The target is GTP cyclohydrolase I.

Target sequence: MVDIDAAALAVKDLLGAFGVPTDDHTEGTPLRSAKAWSDVLSGYREDPADHLEVTFSAPDDPGQVILAGVQLQSMCAHHLLPFTGMATVAYRPSPGDRVVGLSKLSRVVQGYARRLQVQERIGADTVDAIMARLRPAGAVVLITASHDCMRLRGAQEPHSATTTIASKGLVLPHEWDAVHRAHWSAYDTHR

Starting minibinder sequence: MLLNGALIYKDGDAYALVTDDDDDNGWWFKKTDDGVELYESDADEDYEDEAREAAREFLRRMLGR

Predicted starting complex, target first:
């Protein structure tokens, strides 16, 4: 259980340490931030892998399932600042297996993202969950996210986004191609 | 009905898996030269036409143009 009152007091103390004055806009900030942060960090109060629930019968030999365009919002473990991006999740069900609901795949990635994180760990943990719970032939997670920290404001470098890849099991060359194509198609549409 | 889509590649063919937000309904539509063809479903038939249109648009968006 989250102690919202303790969290609100900590936020108040933090703002005080920075010398932030109290006014009409900031008087309620400690409590509102505590509630918002509780939600942003909700991935610690669940096992995200539990969302992996087989829902649909699949055709025989269903092929690779690719869910692209999953919105990803997380908090950087190093400085407690947000990063945002997009995930693509793919797996190939074993013959005769059912297929997991698409909203469930989204929730797994987003559940791991609702923690203090490094981008690579979100992908790795999602792949591990998929392999353990669905036992597919193979699984891949691609994440592209922006970590435009304040240190990069002056550089004007257009390559602030970072792409990470996690995979396990057998992923065939044409499956790699399909995942990358779907990822970048969704990313370009989202921009 | 709010519908989600995933791309499926099977034996060189592309399919769309279309589901509702609650994952109570699922449709597999195969991409054809002219549009899409229902391959298999686990769903309420009353929503099939809506799912077909969603699959057509989804595949157009994901595979180009």
């Amino acid at each position: 259980m989250v102690d919202i009152d303790a969290a609100a007091l900590a936020v108040k103390d933090l703002l005080g340490a920075f010398g932030v004055p109290t006014d009409d806009h900031t008087e309620g900030t400690p409590l509102r931030s505590a509630k918002a942060w509780s939600d942003v960090l909700s991935g610690y109060r669940e096992d995200p892998a539990d969302h992996l629930e087989v829902t649909f019968s699949a055709p025989d030999d269903p092929g690779q399932v690719i869910l692209a365009g999953v919105q990803l919002q997380s908090m950087c473990a190093h400085h407690l600042l947000p990063f945002t991006g997009m995930a693509t999740v793919a797996y190939r069900p074993s013959p005769g297996d059912r297929v997991v609901g698409l909203s469930k795949l989204s929730r797994v990635v987003q559940g791991y993202a609702r923690r203090l994180q490094v981008q690579e760990r979100i992908g790795a943990d999602t792949v591990d969950a998929i392999m353990a719970r669905l036992r597919p032939a193979g699984a891949v997670v691609l994440i592209t996210a922006s970590h435009d920290c304040m240190r990069l404001r002056g550089a004007q470098e257009p390559h602030s986004a970072t792409t990470t890849i996690a995979s396990k099991g057998l992923v065939l060359p044409h499956e790699w191609d399909a995942v990358h194509r779907a990822h970048w198609s969704a990313y370009d549409t989202h921009r | 009905m709010l519908l989600n889509g995933a791309l499926i590649y099977k034996d060189g063919d592309a399919y769309a898996l279309v589901t509702d937000d609650d994952d109570d309904n699922g449709w597999w539509f195969k991409k054809t030269d002219d549009g899409v063809e229902l391959y298999e479903s686990d769903a309420d038939e009353d929503y099939e036409d809506e799912a077909r249109e969603a699959a057509r648009e989804f595949l157009r968006r994901m595979l180009g143009r």

All structures and outcomes here are computed predictions, and none has been measured in an experiment.

## Candidate 1

With the starting design as the reference, what do G5L, A6V, L7W and T19M do together?

Computed binding goes down. In the reference, the binder's Leu7 makes a backbone hydrogen bond with target Ile66, its Ala6 rests on target Leu67 and Leu102, and its Thr19 meets target Phe56 and Leu102. All four edits add bulk and may crowd this area, but the candidate cannot be placed reliably on the target. The reference stays.

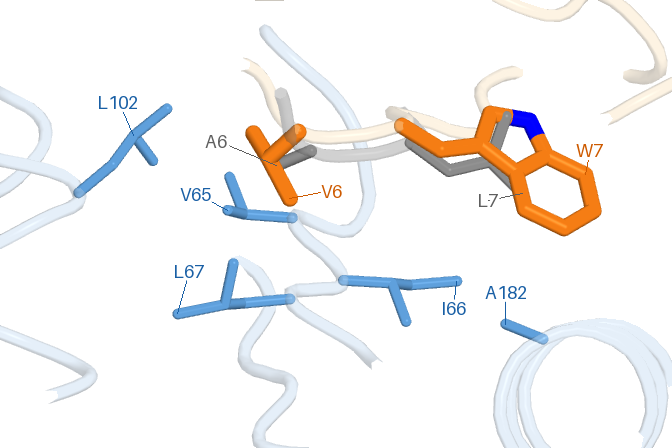
A6V and L7W are shown with old side chains in gray, new ones in orange, and target residues, including Ile66, Leu67 and Leu102, in blue. The close-ups each come from a single predicted structure, whose polar contacts are dashed; the text goes by what most predictions agree on, which may be fewer bonds.

## Candidate 2

How does the binder fare with A6I, L17T, D23N and D24W?

Computed binding goes down sharply, and the edits are dropped. The binder's Ala6 and Leu17 normally touch target Leu102, while its Asp23 forms a salt bridge with target Lys104. Asparagine removes that charge, and threonine offers less hydrophobic surface than leucine. Either could matter, though the new contacts are too uncertain to tell.

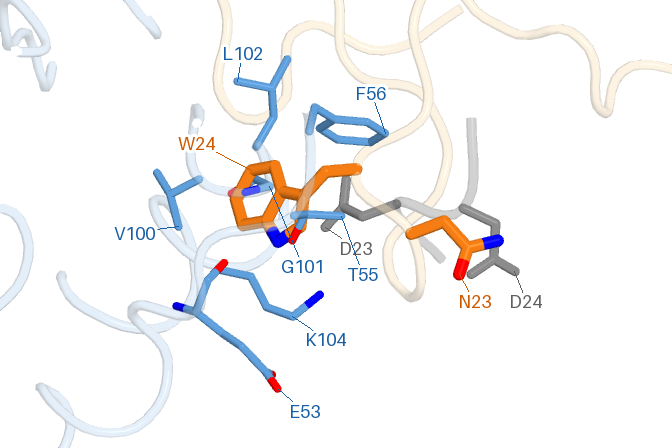
D23N and D24W are laid onto the reference's pose near target Phe56, Gly101, Leu102 and Lys104.

## Candidate 3

What follows from pairing A6Y with D11R?

The pair sends computed binding far down, so the reference holds. Binder Asp11 has no lasting contact with the target, whereas binder Ala6 sits against target Leu67 and Leu102. A tyrosine ring plausibly cannot fit where a methyl group does, but no dependable complex emerges, and the charge reversal at position 11 may contribute.

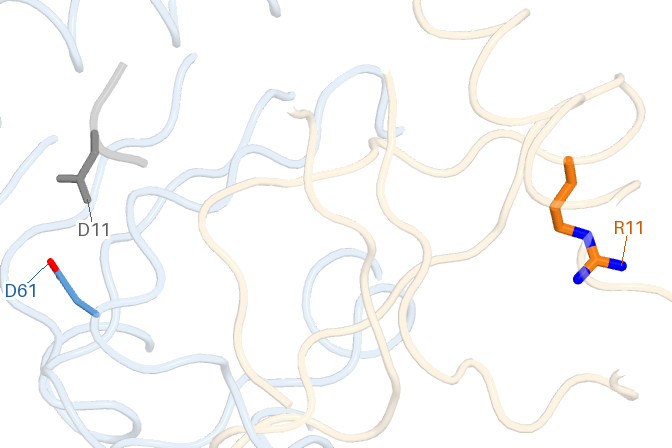
D11R is superimposed on the reference's pose beside target Asp61.

## Candidate 4

Do T19Q and D21N shift computed binding?

It stays about level, and neither edit is kept. Binder Thr19 lies against target Phe56 and Leu102. Glutamine gives up Phe56 but still touches Leu102 and adds a hydrogen bond to its backbone. Binder residue 21 only grazes the target in either form, and binder Asp23 loses contact with target Gly101. The gain and losses may roughly cancel.

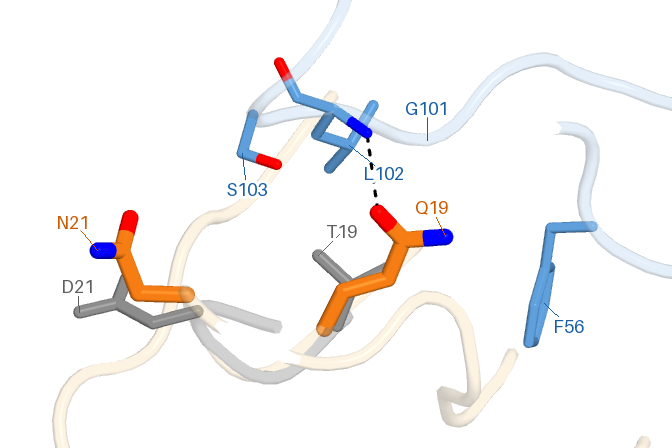
T19Q and D21N appear with target Phe56, Gly101, Leu102 and Ser103.

## Candidate 5

What is the effect of K10A, D22N, Y39V and D42E?

Computed binding goes down, leaving the reference in place. Before the edits, the binder's Lys10, Tyr39 and Asp42 touch the target's Asp61, Pro59 and Phe56, respectively. Shortening the first two side chains and lengthening the third could disturb those contacts, but the candidate's position is too doubtful to confirm this.

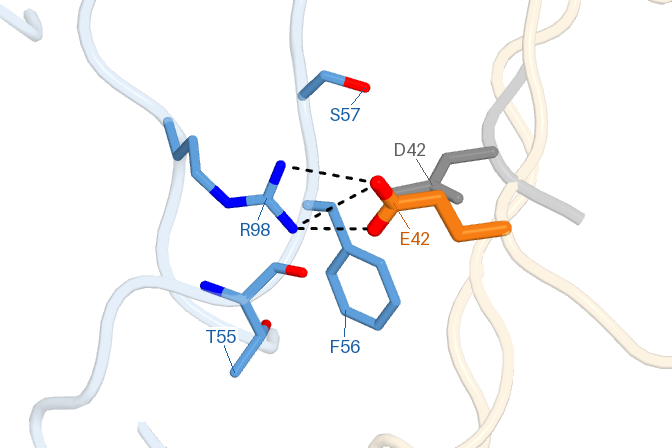
D42E is shown among target Thr55, Phe56, Ser57 and Arg98.

## Candidate 6

Where does a candidate with D23L and W28M stand?

Its computed binding goes down, and it is set aside. Binder Asp23 hydrogen-bonds to target Leu102 and Ser103 and pairs with target Lys104, polar work that a leucine side chain cannot do. Binder Trp28 spreads across target Phe56, Ala58, Pro59 and Val99, a patch that methionine would probably cover less well. No trustworthy pose shows what replaces these contacts.

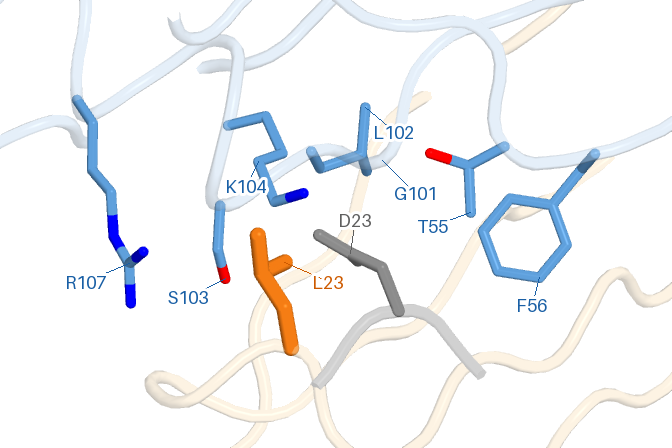
D23L appears beside target Phe56, Leu102, Ser103 and Lys104.

## Candidate 7

What does I8V do on its own?

Computed binding goes up by a wide margin, and this candidate becomes the reference. Residue 8, on the binder's first strand, touches target Val65 both before and after losing one carbon. The gains appear elsewhere: binder Asp23 now presses against target Ser103 and hydrogen-bonds to the backbone of target Lys104, while binder Asp42 bonds to the backbone of target Ser57. Valine keeps the branched shape that suits a strand, and its smaller size may let the whole binder settle more snugly.

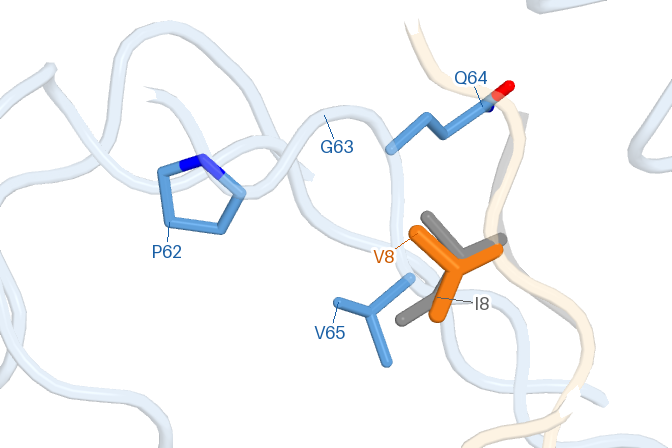
I8V is shown with target Pro62, Gly63, Gln64 and Val65.

## Candidate 8

How does D23E compare with the new reference?

Computed binding is essentially unchanged, so the binder keeps Asp23. Glutamate preserves the salt bridge to target Lys104 and the hydrogen bonds to target Leu102 and Ser103. It loses the bond to the Lys104 backbone, while binder Arg61 picks up contact with target Thr189. This loop position seems to tolerate extra length when the carboxylate remains.

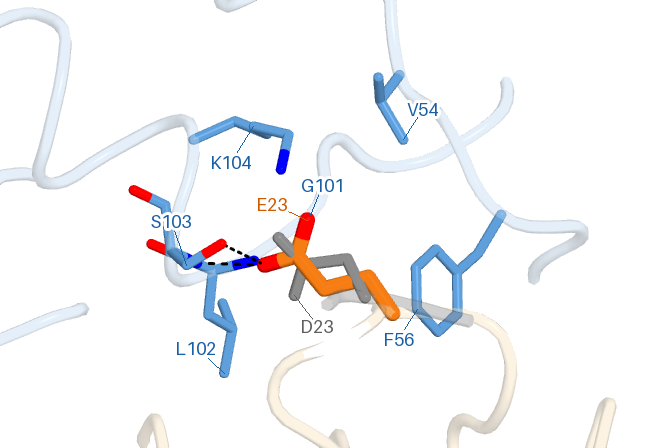
D23E is drawn against target Phe56, Gly101, Leu102, Ser103 and Lys104.

## Candidate 9

What happens with V8I, K10R, D42N and M62F?

Computed binding goes down steeply, and the reference is retained. V8I reverses an edit that helps greatly by itself, making it a likely contributor. The others alter binder Lys10 next to target Asp61, binder Asp42 next to target Ser57, and binder Met62 against Ala182 on a target helix. Without a credible model of the complex, their shares remain unknown.

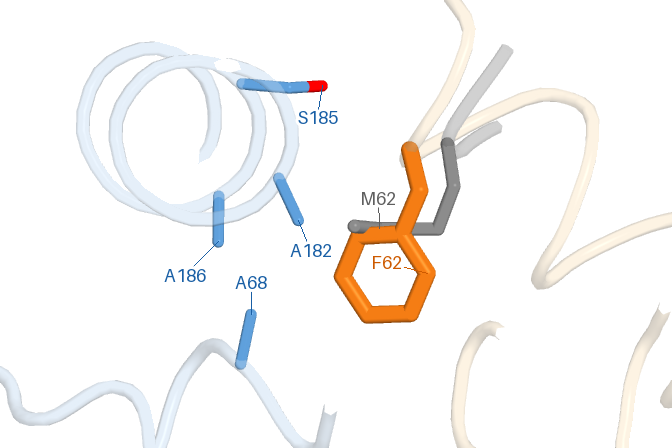
M62F appears near target Ala68, Ala182, Ser185 and Ala186.

## Candidate 10

Do L2R and A54F make a difference?

Yes, computed binding goes up, and both edits pass into the reference. Neither binder position, 2 in a loop or 54 in the helix, holds a steady contact with the target before or after. Binder Asp23 even loses its packing against target Ser103 and its bond to the backbone of target Lys104. The contacts do not explain this gain.

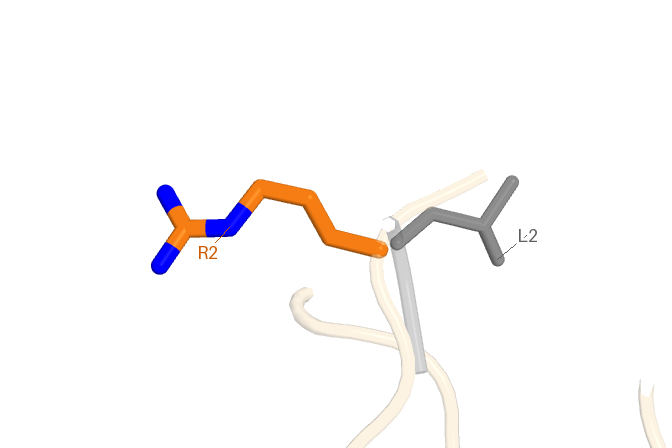
L2R is shown with no target residue close enough to draw.

## Candidate 11

What comes of combining A6F, G26T, Y39R and E40M?

Together they take computed binding a long way down, and none is adopted. Phenylalanine puts a large ring where binder Ala6 meets target Leu67 and Leu102, so crowding is again a reasonable guess. However, the binder's Tyr39 and Glu40, both lying against target Pro59, change too, and the resulting arrangement is unresolved.

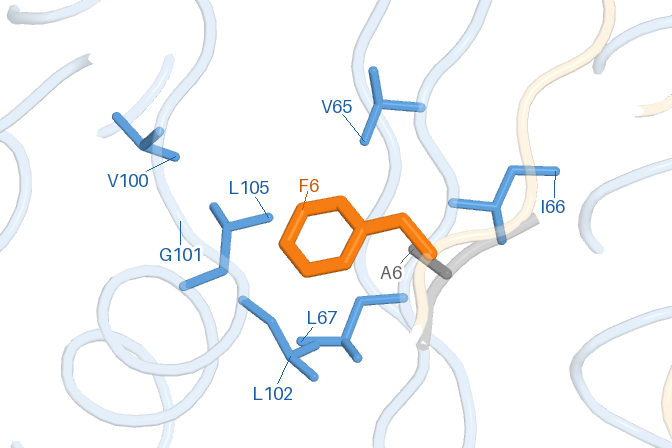
A6F is drawn among target Val65, Ile66, Leu67 and Leu102.

## Candidate 12

How does computed binding respond to A6Y, T19V, N25I and M62H?

It goes down heavily, and the reference stands. Besides enlarging binder residue 6, the edits remove the hydroxyl of binder Thr19 near target Leu102 and put a polar ring where binder Met62 touches target Ala182 and Ala186. The new contacts cannot be read with confidence. Every candidate that enlarges binder Ala6 loses ground, which suggests tight space there, although none tests it alone.

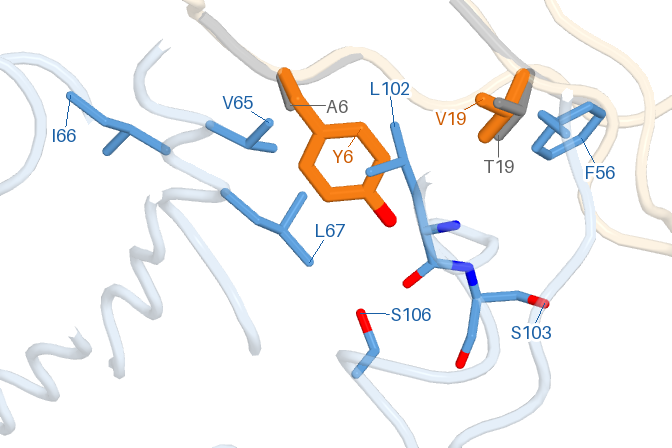
A6Y and T19V are overlaid on the reference's pose with target Phe56, Leu67, Leu102 and Ser103.

## Candidate 13

What if D23E is joined by W28M?

Computed binding goes down markedly, so the pair is discarded. Binder Glu23 keeps the salt bridge to target Lys104 and bonds to target Leu102 and Ser103. But where binder Trp28 covers target Ser57, Ala58, Pro59 and Val99, methionine reaches only Pro59, and binder Tyr39 loses that proline. Since D23E alone is neutral in an earlier reference, losing the broad tryptophan ring is the likelier cause.

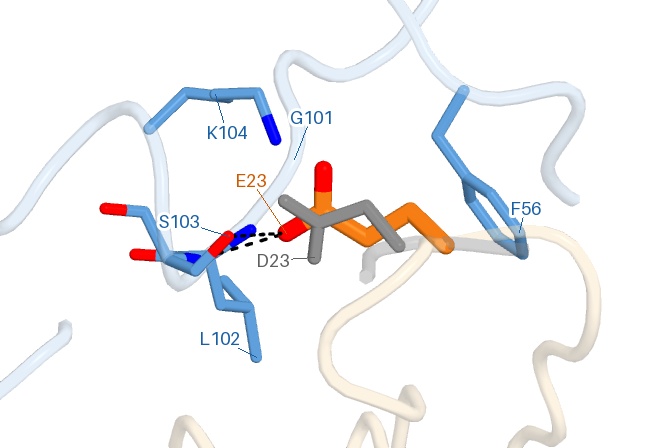
D23E is shown alongside target Phe56, Gly101, Leu102, Ser103 and Lys104.

## Candidate 14

What results from D21E, D24E, E40Y and D46E?

Computed binding goes up, making this candidate the reference. Binder Glu40 touches only target Pro59, whereas tyrosine also lies against target Ala58 and hydrogen-bonds to target Ser57. The binder's Leu17 and Trp28 gain contact with target Phe56 as its Asp23 loses it. The three new glutamates add no contacts of their own. A ring with a polar tip plausibly suits this target loop, though no candidate isolates E40Y.

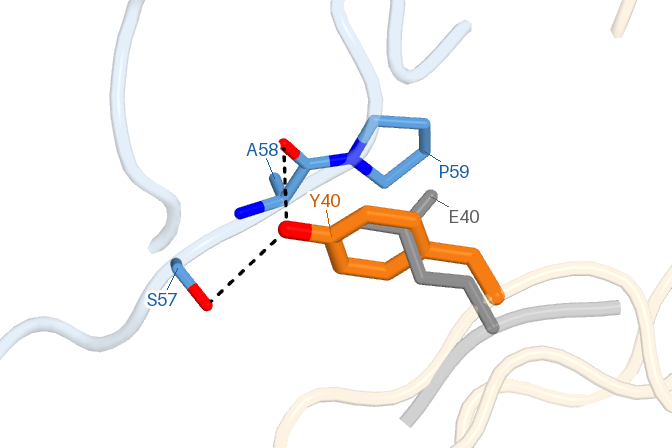
E40Y appears with target Ser57, Ala58 and Pro59.

## Candidate 15

How do N4P, G5S, L7I and Y40G play out?

With these edits computed binding goes down, and the reference is unchanged. Binder Pro4 still touches target Leu102, and binder Ile7 keeps the backbone bond to target Ile66 while adding side-chain contact. Glycine at binder position 40, however, gives up the tyrosine's hold on target Ser57, Ala58 and Pro59. That loss may explain the decline, although proline could also strain the binder's first strand.

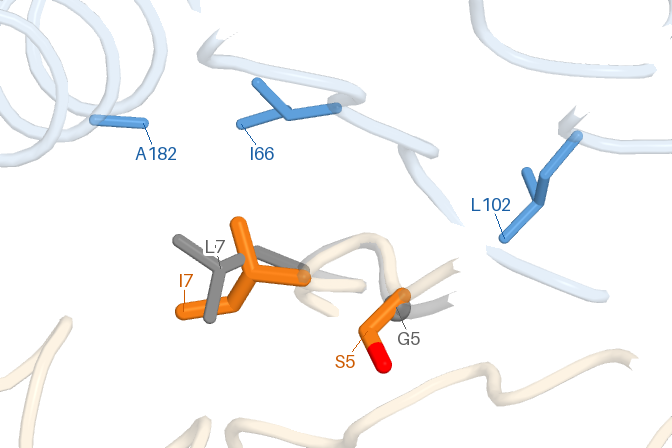
L7I and G5S are drawn near target Ile66, Leu102 and Ala182.

## Candidate 16

What does the single edit Y9V change?

Computed binding holds roughly steady, and the edit is not carried forward. Valine keeps the backbone hydrogen bond with target Gln64 but loses the tyrosine's contacts with target Ile66 and Ala178. Among other shifts, binder Leu7 now touches Ile66, and binder Lys10 bonds to the backbone of target Asp61. These neighbors may compensate for the missing ring.

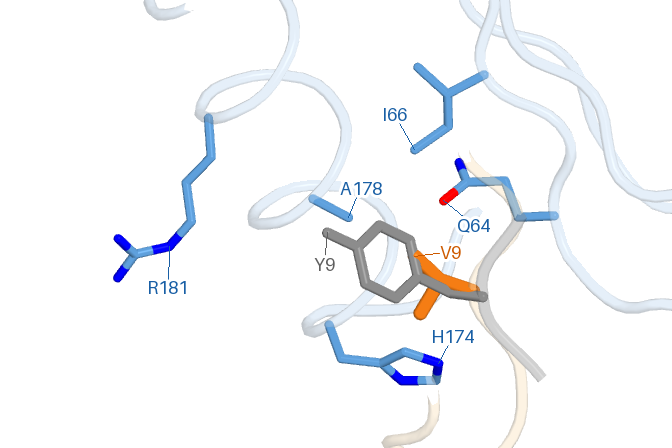
Y9V is shown with target Gln64, Ile66 and Ala178.

## The design and its target

Candidate 14 is the best overall, with computed binding far above that of the start. It carries L2R, I8V, D21E, D24E, E40Y, D46E and A54F.

Final sequence: MRLNGALVYKDGDAYALVTDEDDENGWWFKKTDDGVELYYSDADEEYEDEAREFAREFLRRMLGR

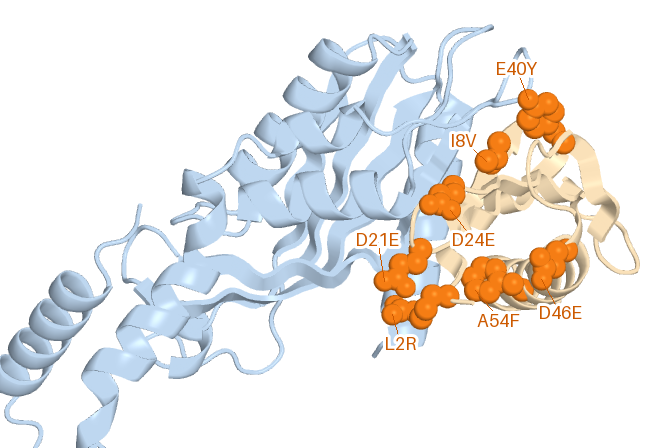
The whole final complex shows the target in pale blue and the binder in pale orange, with side chains that differ from the start as orange spheres.

The predictions favor a binder whose first strand pairs with target Ile66 and Gln64 through the backbone of residues 7 and 9. Along that strand, valine suits position 8 much better than isoleucine, position 9 accepts tyrosine or valine, and position 6 appears to need something as small as alanine against target Leu67 and Leu102.

They also favor an acidic side chain at binder position 23, facing target Leu102, Ser103 and Lys104, and broad aromatic rings over the target loop from Phe56 to Pro59, supplied by binder Trp28 and probably Tyr40. The binder's Leu17 and Met62 add hydrophobic contact with target Leu102 and Ala182, respectively. The changes to avoid, inferred mostly from combined edits, are added bulk at binder positions 6 and 8, loss of the charge at 23, and loss of the rings at 28 and 40.